# A nanobody against Gongylonema pulchrum copper amine oxidase

The nanobody covers a patch of β-strands and neighbouring loops on copper amine oxidase from Gongylonema pulchrum, where nonpolar side chains lie among polar and charged groups. The sequence shown may be a single domain of the protein.

Target sequence: MYRYQVFPGETMTMKVGSNTKDVKIGLHAVKDRKLIVKDGEITDFGKKKFGDLLSFEGGVFKIKDVSQQNAGGYSYSLKGNPKMPMMNVVSVFEI

Starting nanobody: QVQLQESGGGLVQPGGSLRLSCAASGTLAIDALLGWYRQAPGKERELVASILGSNRKEYAESVEGRFTISRDNVKNTLYLQMNSLKPEDTAMYYCRDFWTNSWGQGTQVTVSS

Computed backbone of the complex, before any changes:
């Protein structure tokens, strides 16, 4: 589990690697996490939640203009390997 | 290191309410990730509620709408308000600070008529 701290309004960048194709959001059990990137493409859920502020290209995950609503857990498999699970927890500083 | 101690458990009838407290011996970080877990006999420990910082909260589906996690920075205390309790909520409840990997000793909640 990796701790990732940002200020409101910053761009959050996660370099998850070019072989990573799926990203989920949520801190709860795996079954309750939701896909925001699937097969390298932003899902309908990801578009509804983040609008145009989310991008995912070449294994680089970005959220522009970060707010408190973006705080939480982001999970993926390192090198696309399901035996190498990763969780990045994003905390957004309060003003 | 932060030491955590739960309190507020007990026996309650279905439909009743309890408020659990988790007192910290040291200062909890402003951006702490804190959680309440529960473990019923013969089952794995499960996360039921989490709070990141002061107000970013997540809940397991089984408790959403019934449980509320909160934090009091002045008292250095984490809370779990449990309403509309059901027999399946019967478990030992633990608080956790994720960044320090600190656990409390647990408090028993029993929901029975």
């Amino acid at each position: 589990m990796y701790r990732y701290q940002v200020f409101p309004g910053e761009t959050m960048t996660m370099k998850v690697g070019s072989n990573t194709k799926d990203v989920k959001i949520g801190l709860h059990a795996v079954k309750d996490r939701k896909l925001i990137v699937k097969d390298g493409e932003i899902t309908d859920f990801g578009k509804k939640k983040f609008g145009d502020l989310l991008s995912f290209e070449g294994g680089v995950f970005k959220i522009k203009d970060v707010s408190q609503q973006n705080a939480g857990g982001y999970s993926y498999s390192l090198k696309g390997n399901p035996k190498m699970p990763m969780m990045n927890v994003v905390s957004v500083f309060e003003i | 290191q932060v030491q955590l101690q739960e309190s507020g458990g007990g026996l309650v009838q279905p439909g009743g309410s309890l408020r659990l407290s988790c007192a910290a011996s040291g200062t909890l970080a402003i951006d702490a990730l804190l959680g309440w877990y529960r473990q019923a006999p013969g089952k794995e420990r499960e996360l039921v509620a989490s709070i990141l910082g002061s107000n970013r909260k997540e809940y397991a589906e089984s408790v959403e709408g019934r449980f509320t996690i909160s934090r009091d920075n002045v008292k250095n205390t984490l809370y779990l308000q449990m309403n509309s309790l059901k027999p399946e909520d019967t478990a030992m409840y633990y608080c956790r600070d994720f960044w320090t990997n600190s656990w409390g000793q647990g408090t028993q909640v029993t929901v029975s008529s």

Each effect reflects how a prediction model rates the interface, so structures and outcomes are computed, not measured. Residues are numbered sequentially along each chain, without an antibody numbering scheme. Every round makes one replacement in the baseline, the best binder so far.

## 1. I30→W

Replacing I30 in CDR1 with tryptophan makes predicted binding much stronger. The isoleucine has no consistent partner, whereas the indole lies against target Q5, S91, V92 and F93. Its broad face probably covers strand and loop surface that isoleucine cannot span. Nearby, binder D31 settles against target Q5, and binder L52 exchanges target S91 for G72. W30 enters the baseline.

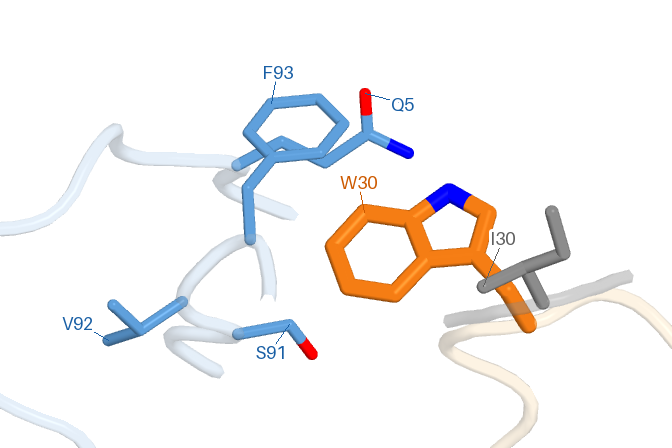
I30→W beside target Q5, S91, V92 and F93, with the old side chain gray, the new one orange and target residues blue. These views use one predicted model apiece and draw its polar contacts as dashes; the text follows the consensus of the predictions, so the two can differ.

## 2. W30→N

Asparagine at the same position gives a far poorer predicted binder. The contacts with target Q5, S91, V92 and F93 disappear, and binder D31 no longer rests against Q5. A short polar amide seems unable to stand in for the large ring, so W30 stays.

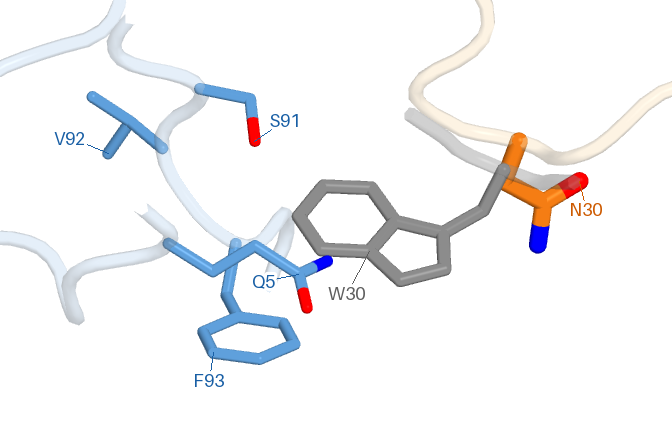
W30→N with target Q5, S91, V92 and F93.

## 3. W99→S

In CDR3, W99→S is predicted to be highly damaging. Tryptophan spans target M1, R3 and V89, while serine only grazes R3. The adjacent binder residue, F98, also loses target M1, suggesting that the indole both covers the target and helps position its own loop. The baseline keeps W99.

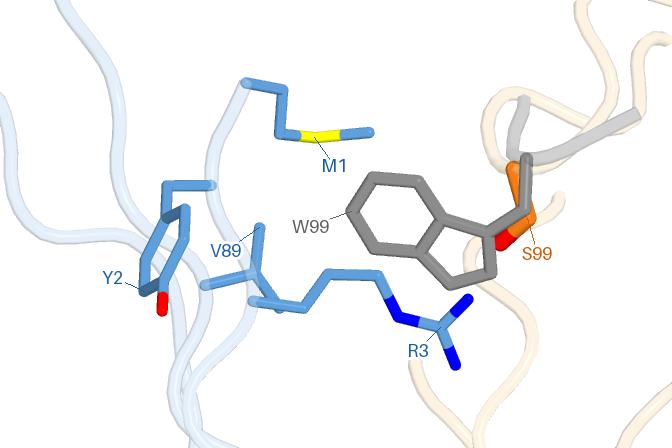
W99→S with target M1, Y2, R3 and V89.

## 4. R56→H

With histidine replacing R56 in CDR2, predicted binding is improved. Arginine touches target A71 and hydrogen-bonds to its backbone, but puts a positive charge near target K49. Histidine keeps the A71 interactions and adds target G72, while binder N55 gains a hydrogen bond to target E94. Because histidine is mostly neutral, relief of charge repulsion is a plausible cause. H56 is carried forward.

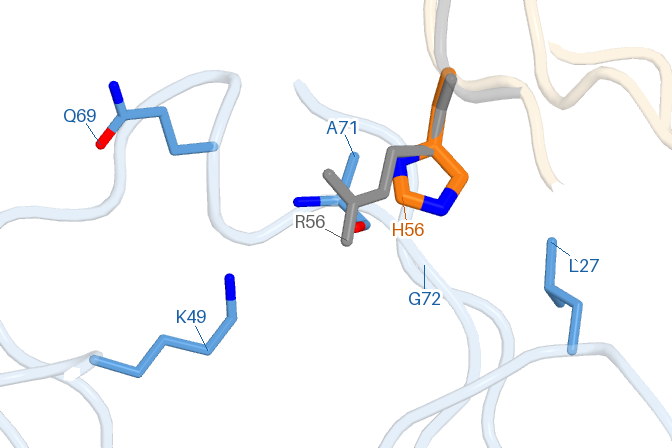
R56→H with target L27, K49, Q69, A71 and G72.

## 5. L52→F

Predicted binding is much weaker after L52→F in CDR2. Leucine sits against target G72 and V89, and phenylalanine extends this to L27, A71, V90 and S91. However, hydrogen bonds from binder N55 to target E94 and from binder H56 to target A71 are lost, as is binder W30's contact with target Q5. The ring may fit only by displacing its neighbours. L52 is retained.

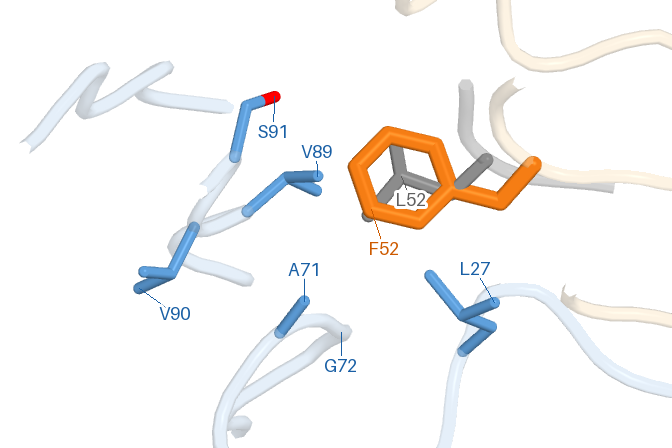
L52→F with target L27, A71, G72, V89, V90 and S91.

## 6. Y59→F

Y59→F removes a hydroxyl from CDR2 and leaves predicted binding essentially unchanged. Both residues hydrogen-bond to target H28 through their own backbone, which probably explains why the hydroxyl is dispensable. The baseline keeps Y59.

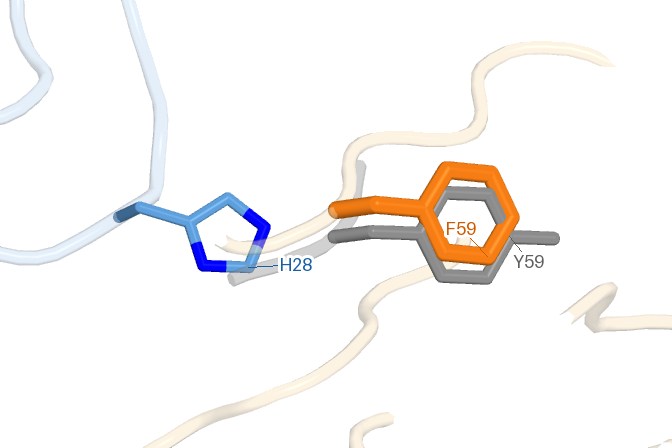
Y59→F with target H28.

## 7. L33→G

Glycine in place of L33 in CDR1 sharply reduces predicted binding. Leucine bridges the nonpolar side chains of target L27 and V89, whereas glycine makes no lasting contact. Removing the side chain likely leaves a hydrophobic gap and may loosen the loop. A new contact between binder D31 and target S91 does not compensate, and L33 stays.

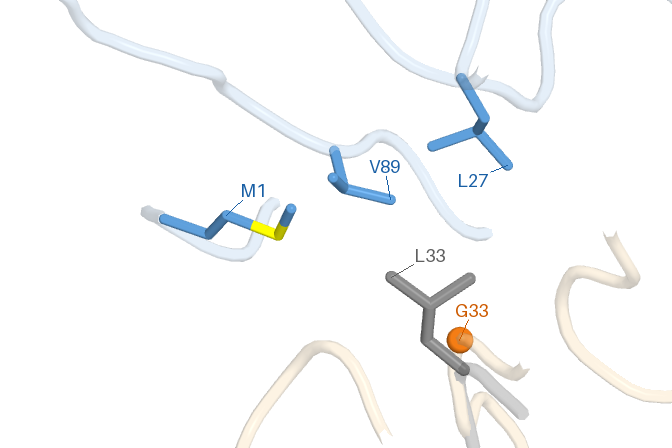
L33→G with target M1, L27 and V89.

## 8. L52→T

The L52→T variant is a much poorer predicted binder. Leucine's close fit against target G72 and V89 gives way to glancing contact with L27, A71, G72 and S91. Binder S54 gains a hydrogen bond to the target V92 backbone, while binder N55 loses its bond to target E94. Threonine is probably too short and polar for this space, and is not adopted.

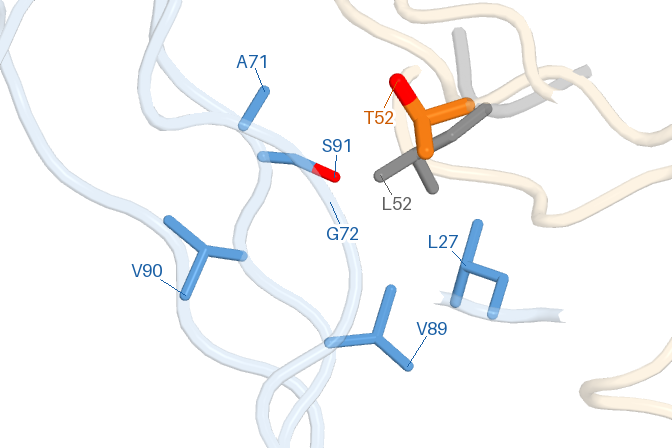
L52→T with target L27, A71, G72, V89, V90 and S91.

## 9. E58→I

Changing E58 in CDR2 to isoleucine is predicted to be very damaging. Glutamate lies along target G26, L27 and H28, hydrogen-bonding to the L27 backbone and, through its own backbone, to H28. Isoleucine still touches L27 and H28 but loses G26 and the hydrogen bonds. This target loop appears to need a polar partner, so E58 remains.

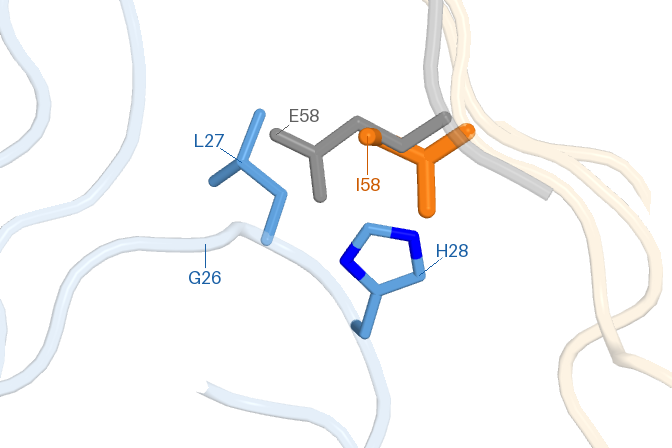
E58→I with target G26, L27 and H28.

## 10. L52→M

Methionine at position 52 makes predicted binding much weaker. It keeps target V89 and reaches A71, V90 and S91, but gives up G72, and the bond from binder N55 to target E94 is lost. These contacts do not readily explain so large a drop, although leucine's compact branched shape may matter. The baseline is unchanged.

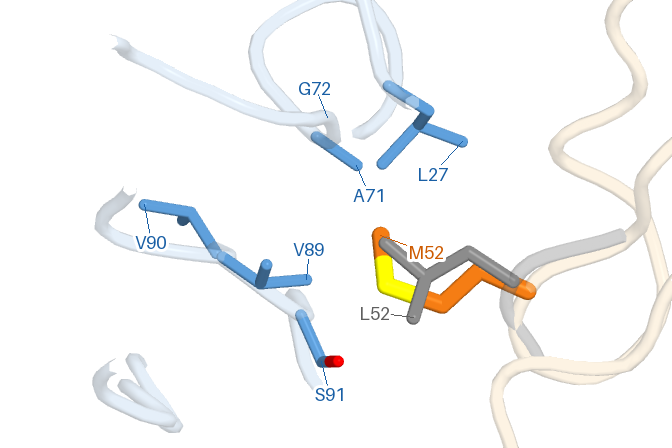
L52→M with target L27, A71, G72, V89, V90 and S91.

## 11. D31→Q

Predicted binding is greatly reduced by D31→Q in CDR1. Aspartate forms a salt bridge with target R3 and a hydrogen bond to Q5, while the longer, neutral glutamine simply rests against target S91. Binder W30 also loses target Q5, S91 and V92. The charge pair may therefore hold the loop where its tryptophan can lie against the strands. D31 is kept.

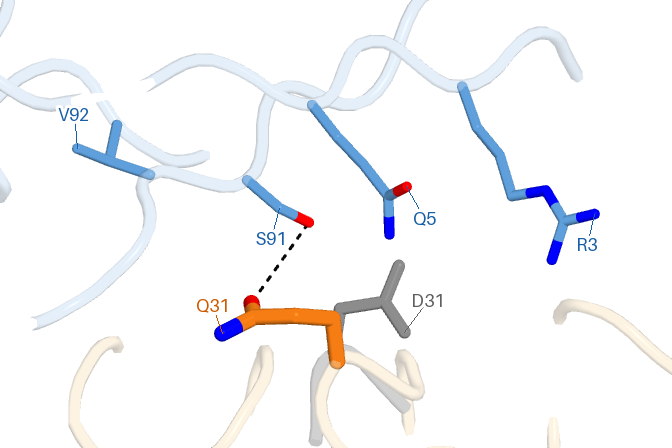
D31→Q with target R3, Q5, S91 and V92.

## 12. Y59→I

The replacement Y59→I is predicted to be tolerated, with no clear gain or loss. The binder's backbone hydrogen bond to target H28 survives removal of the aromatic ring, again suggesting that this side chain contributes little to the interface. Y59 stays in the baseline.

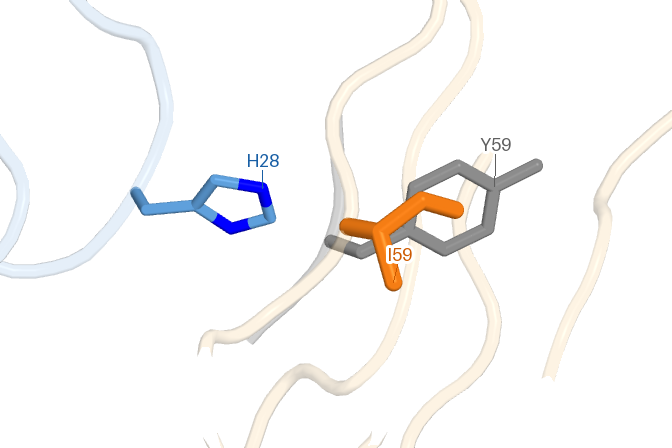
Y59→I with target H28.

## 13. L52→S

Serine at position 52 yields a far poorer predicted binder. The nanobody cannot be placed reliably on the target, so no new contacts can be described. Losing leucine's nonpolar bulk against target G72 and V89 is a possible cause, consistent with the threonine result. L52 remains.

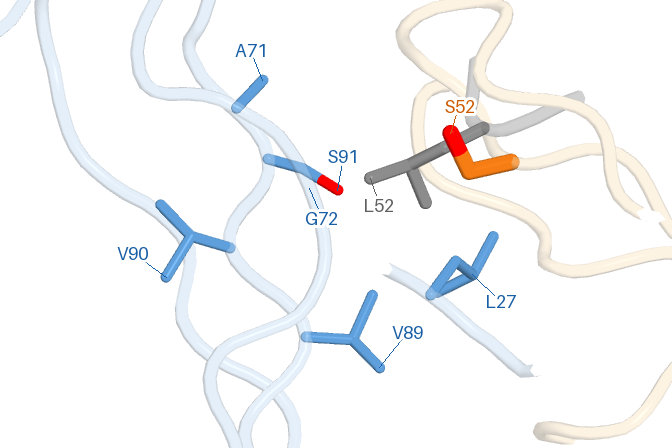
L52→S with target L27, A71, G72, V89, V90 and S91.

## 14. L52→Y

With L52→Y, predicted binding is much weaker. The modelled complex is too uncertain for its contacts to explain the loss. By analogy with phenylalanine, a rigid ring may be too bulky for the space leucine fills beside target G72 and V89. Tyrosine is not carried forward.

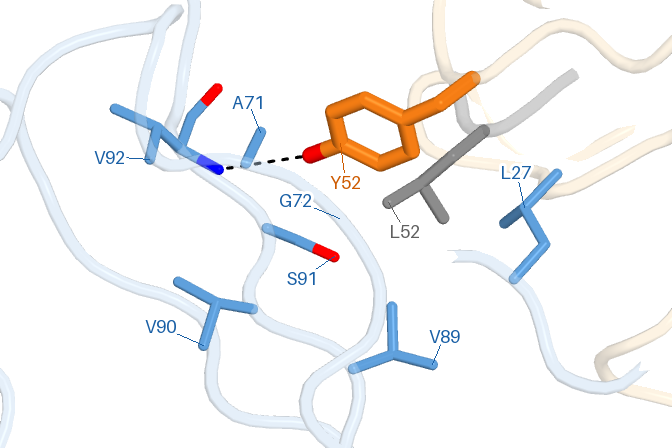
L52→Y with target L27, A71, G72, V89, V90, S91 and V92.

## 15. S50→D

In CDR2, S50→D is predicted to be advantageous. Serine only brushes target L27 and H28. Aspartate fits against L27 and A29 and hydrogen-bonds to the backbone of H28 and A29, probably because its carboxylate reaches amide groups that serine cannot.

The surroundings adjust: binder L47, H56 and E58 gain contacts with target A29, L27 and V30, respectively. Binder E58 lets go of target H28, and binder N55 loses its bond to target E94, so neither interaction seems essential. D50 joins the baseline.

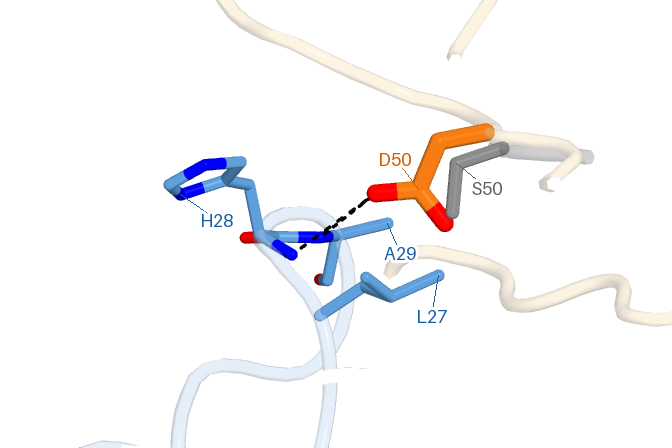
S50→D with target L27, H28 and A29.

## 16. W30→I

Restoring isoleucine at position 30 reduces predicted binding. It touches only target F93, giving up the indole's contacts with Q5, S91 and V92. The broad ring appears to remain useful with H56 and D50 present in the binder, and W30 is retained.

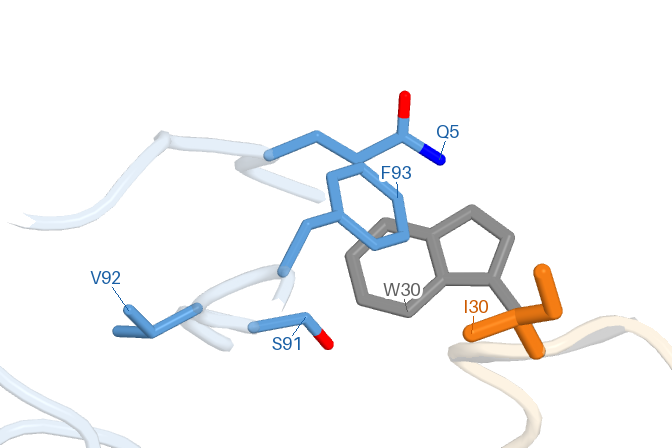
W30→I with target Q5, S91, V92 and F93.

## 17. W99→V

Valine in place of W99 gives a poorer predicted binder. It maintains contact with target R3 but loses M1 and V89, and binder L33 and F98 also separate from M1. As with serine, a small side chain seems unable to span this patch, even when nonpolar. W99 stays.

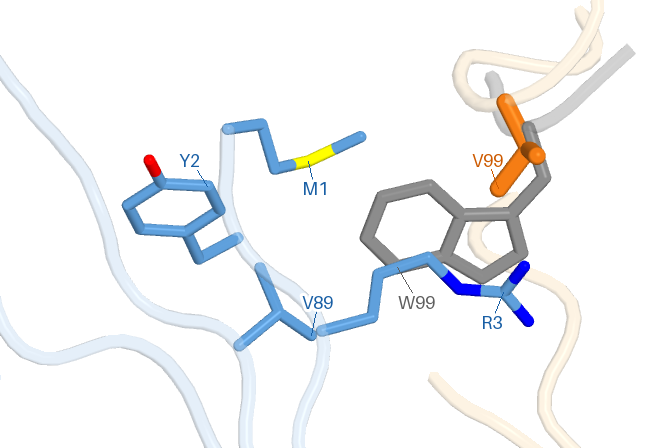
W99→V with target M1, Y2, R3 and V89.

## 18. H56→Y

After H56→Y, predicted binding is about the same. Tyrosine preserves the contacts with target L27, A71 and G72 but lacks the hydrogen bond to the A71 backbone. Together with round 4, this suggests that an uncharged ring matters more here than that bond. The baseline keeps H56.

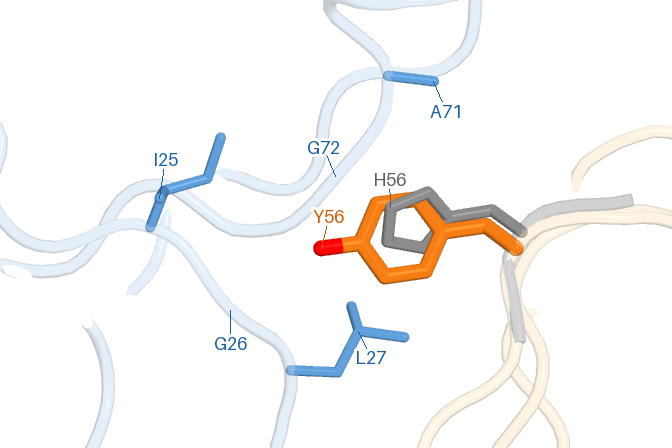
H56→Y with target I25, G26, L27, A71 and G72.

## The final design

The best design is the baseline from round 15, carrying I30→W, R56→H and S50→D. Its predicted binding is much stronger than that of the starting nanobody, and its interface is modelled with confidence.

Final nanobody: QVQLQESGGGLVQPGGSLRLSCAASGTLAWDALLGWYRQAPGKERELVADILGSNHKEYAESVEGRFTISRDNVKNTLYLQMNSLKPEDTAMYYCRDFWTNSWGQGTQVTVSS

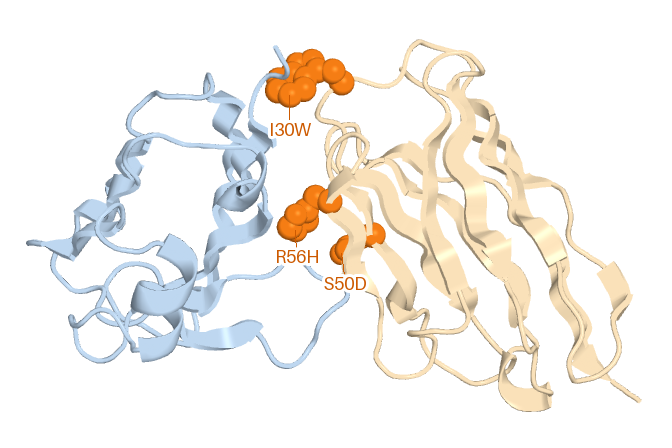
The whole final complex, with the target pale blue, the binder pale orange and side chains that differ from the start as orange spheres.

## What this target wants from a binder

The predictions favor broad aromatic side chains at binder positions 30 and 99: W30 over target Q5, S91, V92 and F93, and W99 over target M1, R3 and V89. They also favor nonpolar bulk at binder L33, which meets target M1 and L27 in the final complex. Binder position 52 appears to require a particular shape against target G72 and V89, since leucine does far better than every smaller, more flexible or aromatic alternative tried.

The favored polar contacts come from acidic side chains. Binder D31 pairs with target R3 and Q5, while binder D50 and E58 engage the backbone of the target loop from L27 to A29. At binder position 56, histidine and tyrosine serve about equally, and position 59, which makes its contact through the backbone, tolerates phenylalanine or isoleucine.

The predictions argue against shrinking the tryptophans or L33, reshaping L52, removing the carboxylates of D31 or E58, and placing a positive charge near target K49.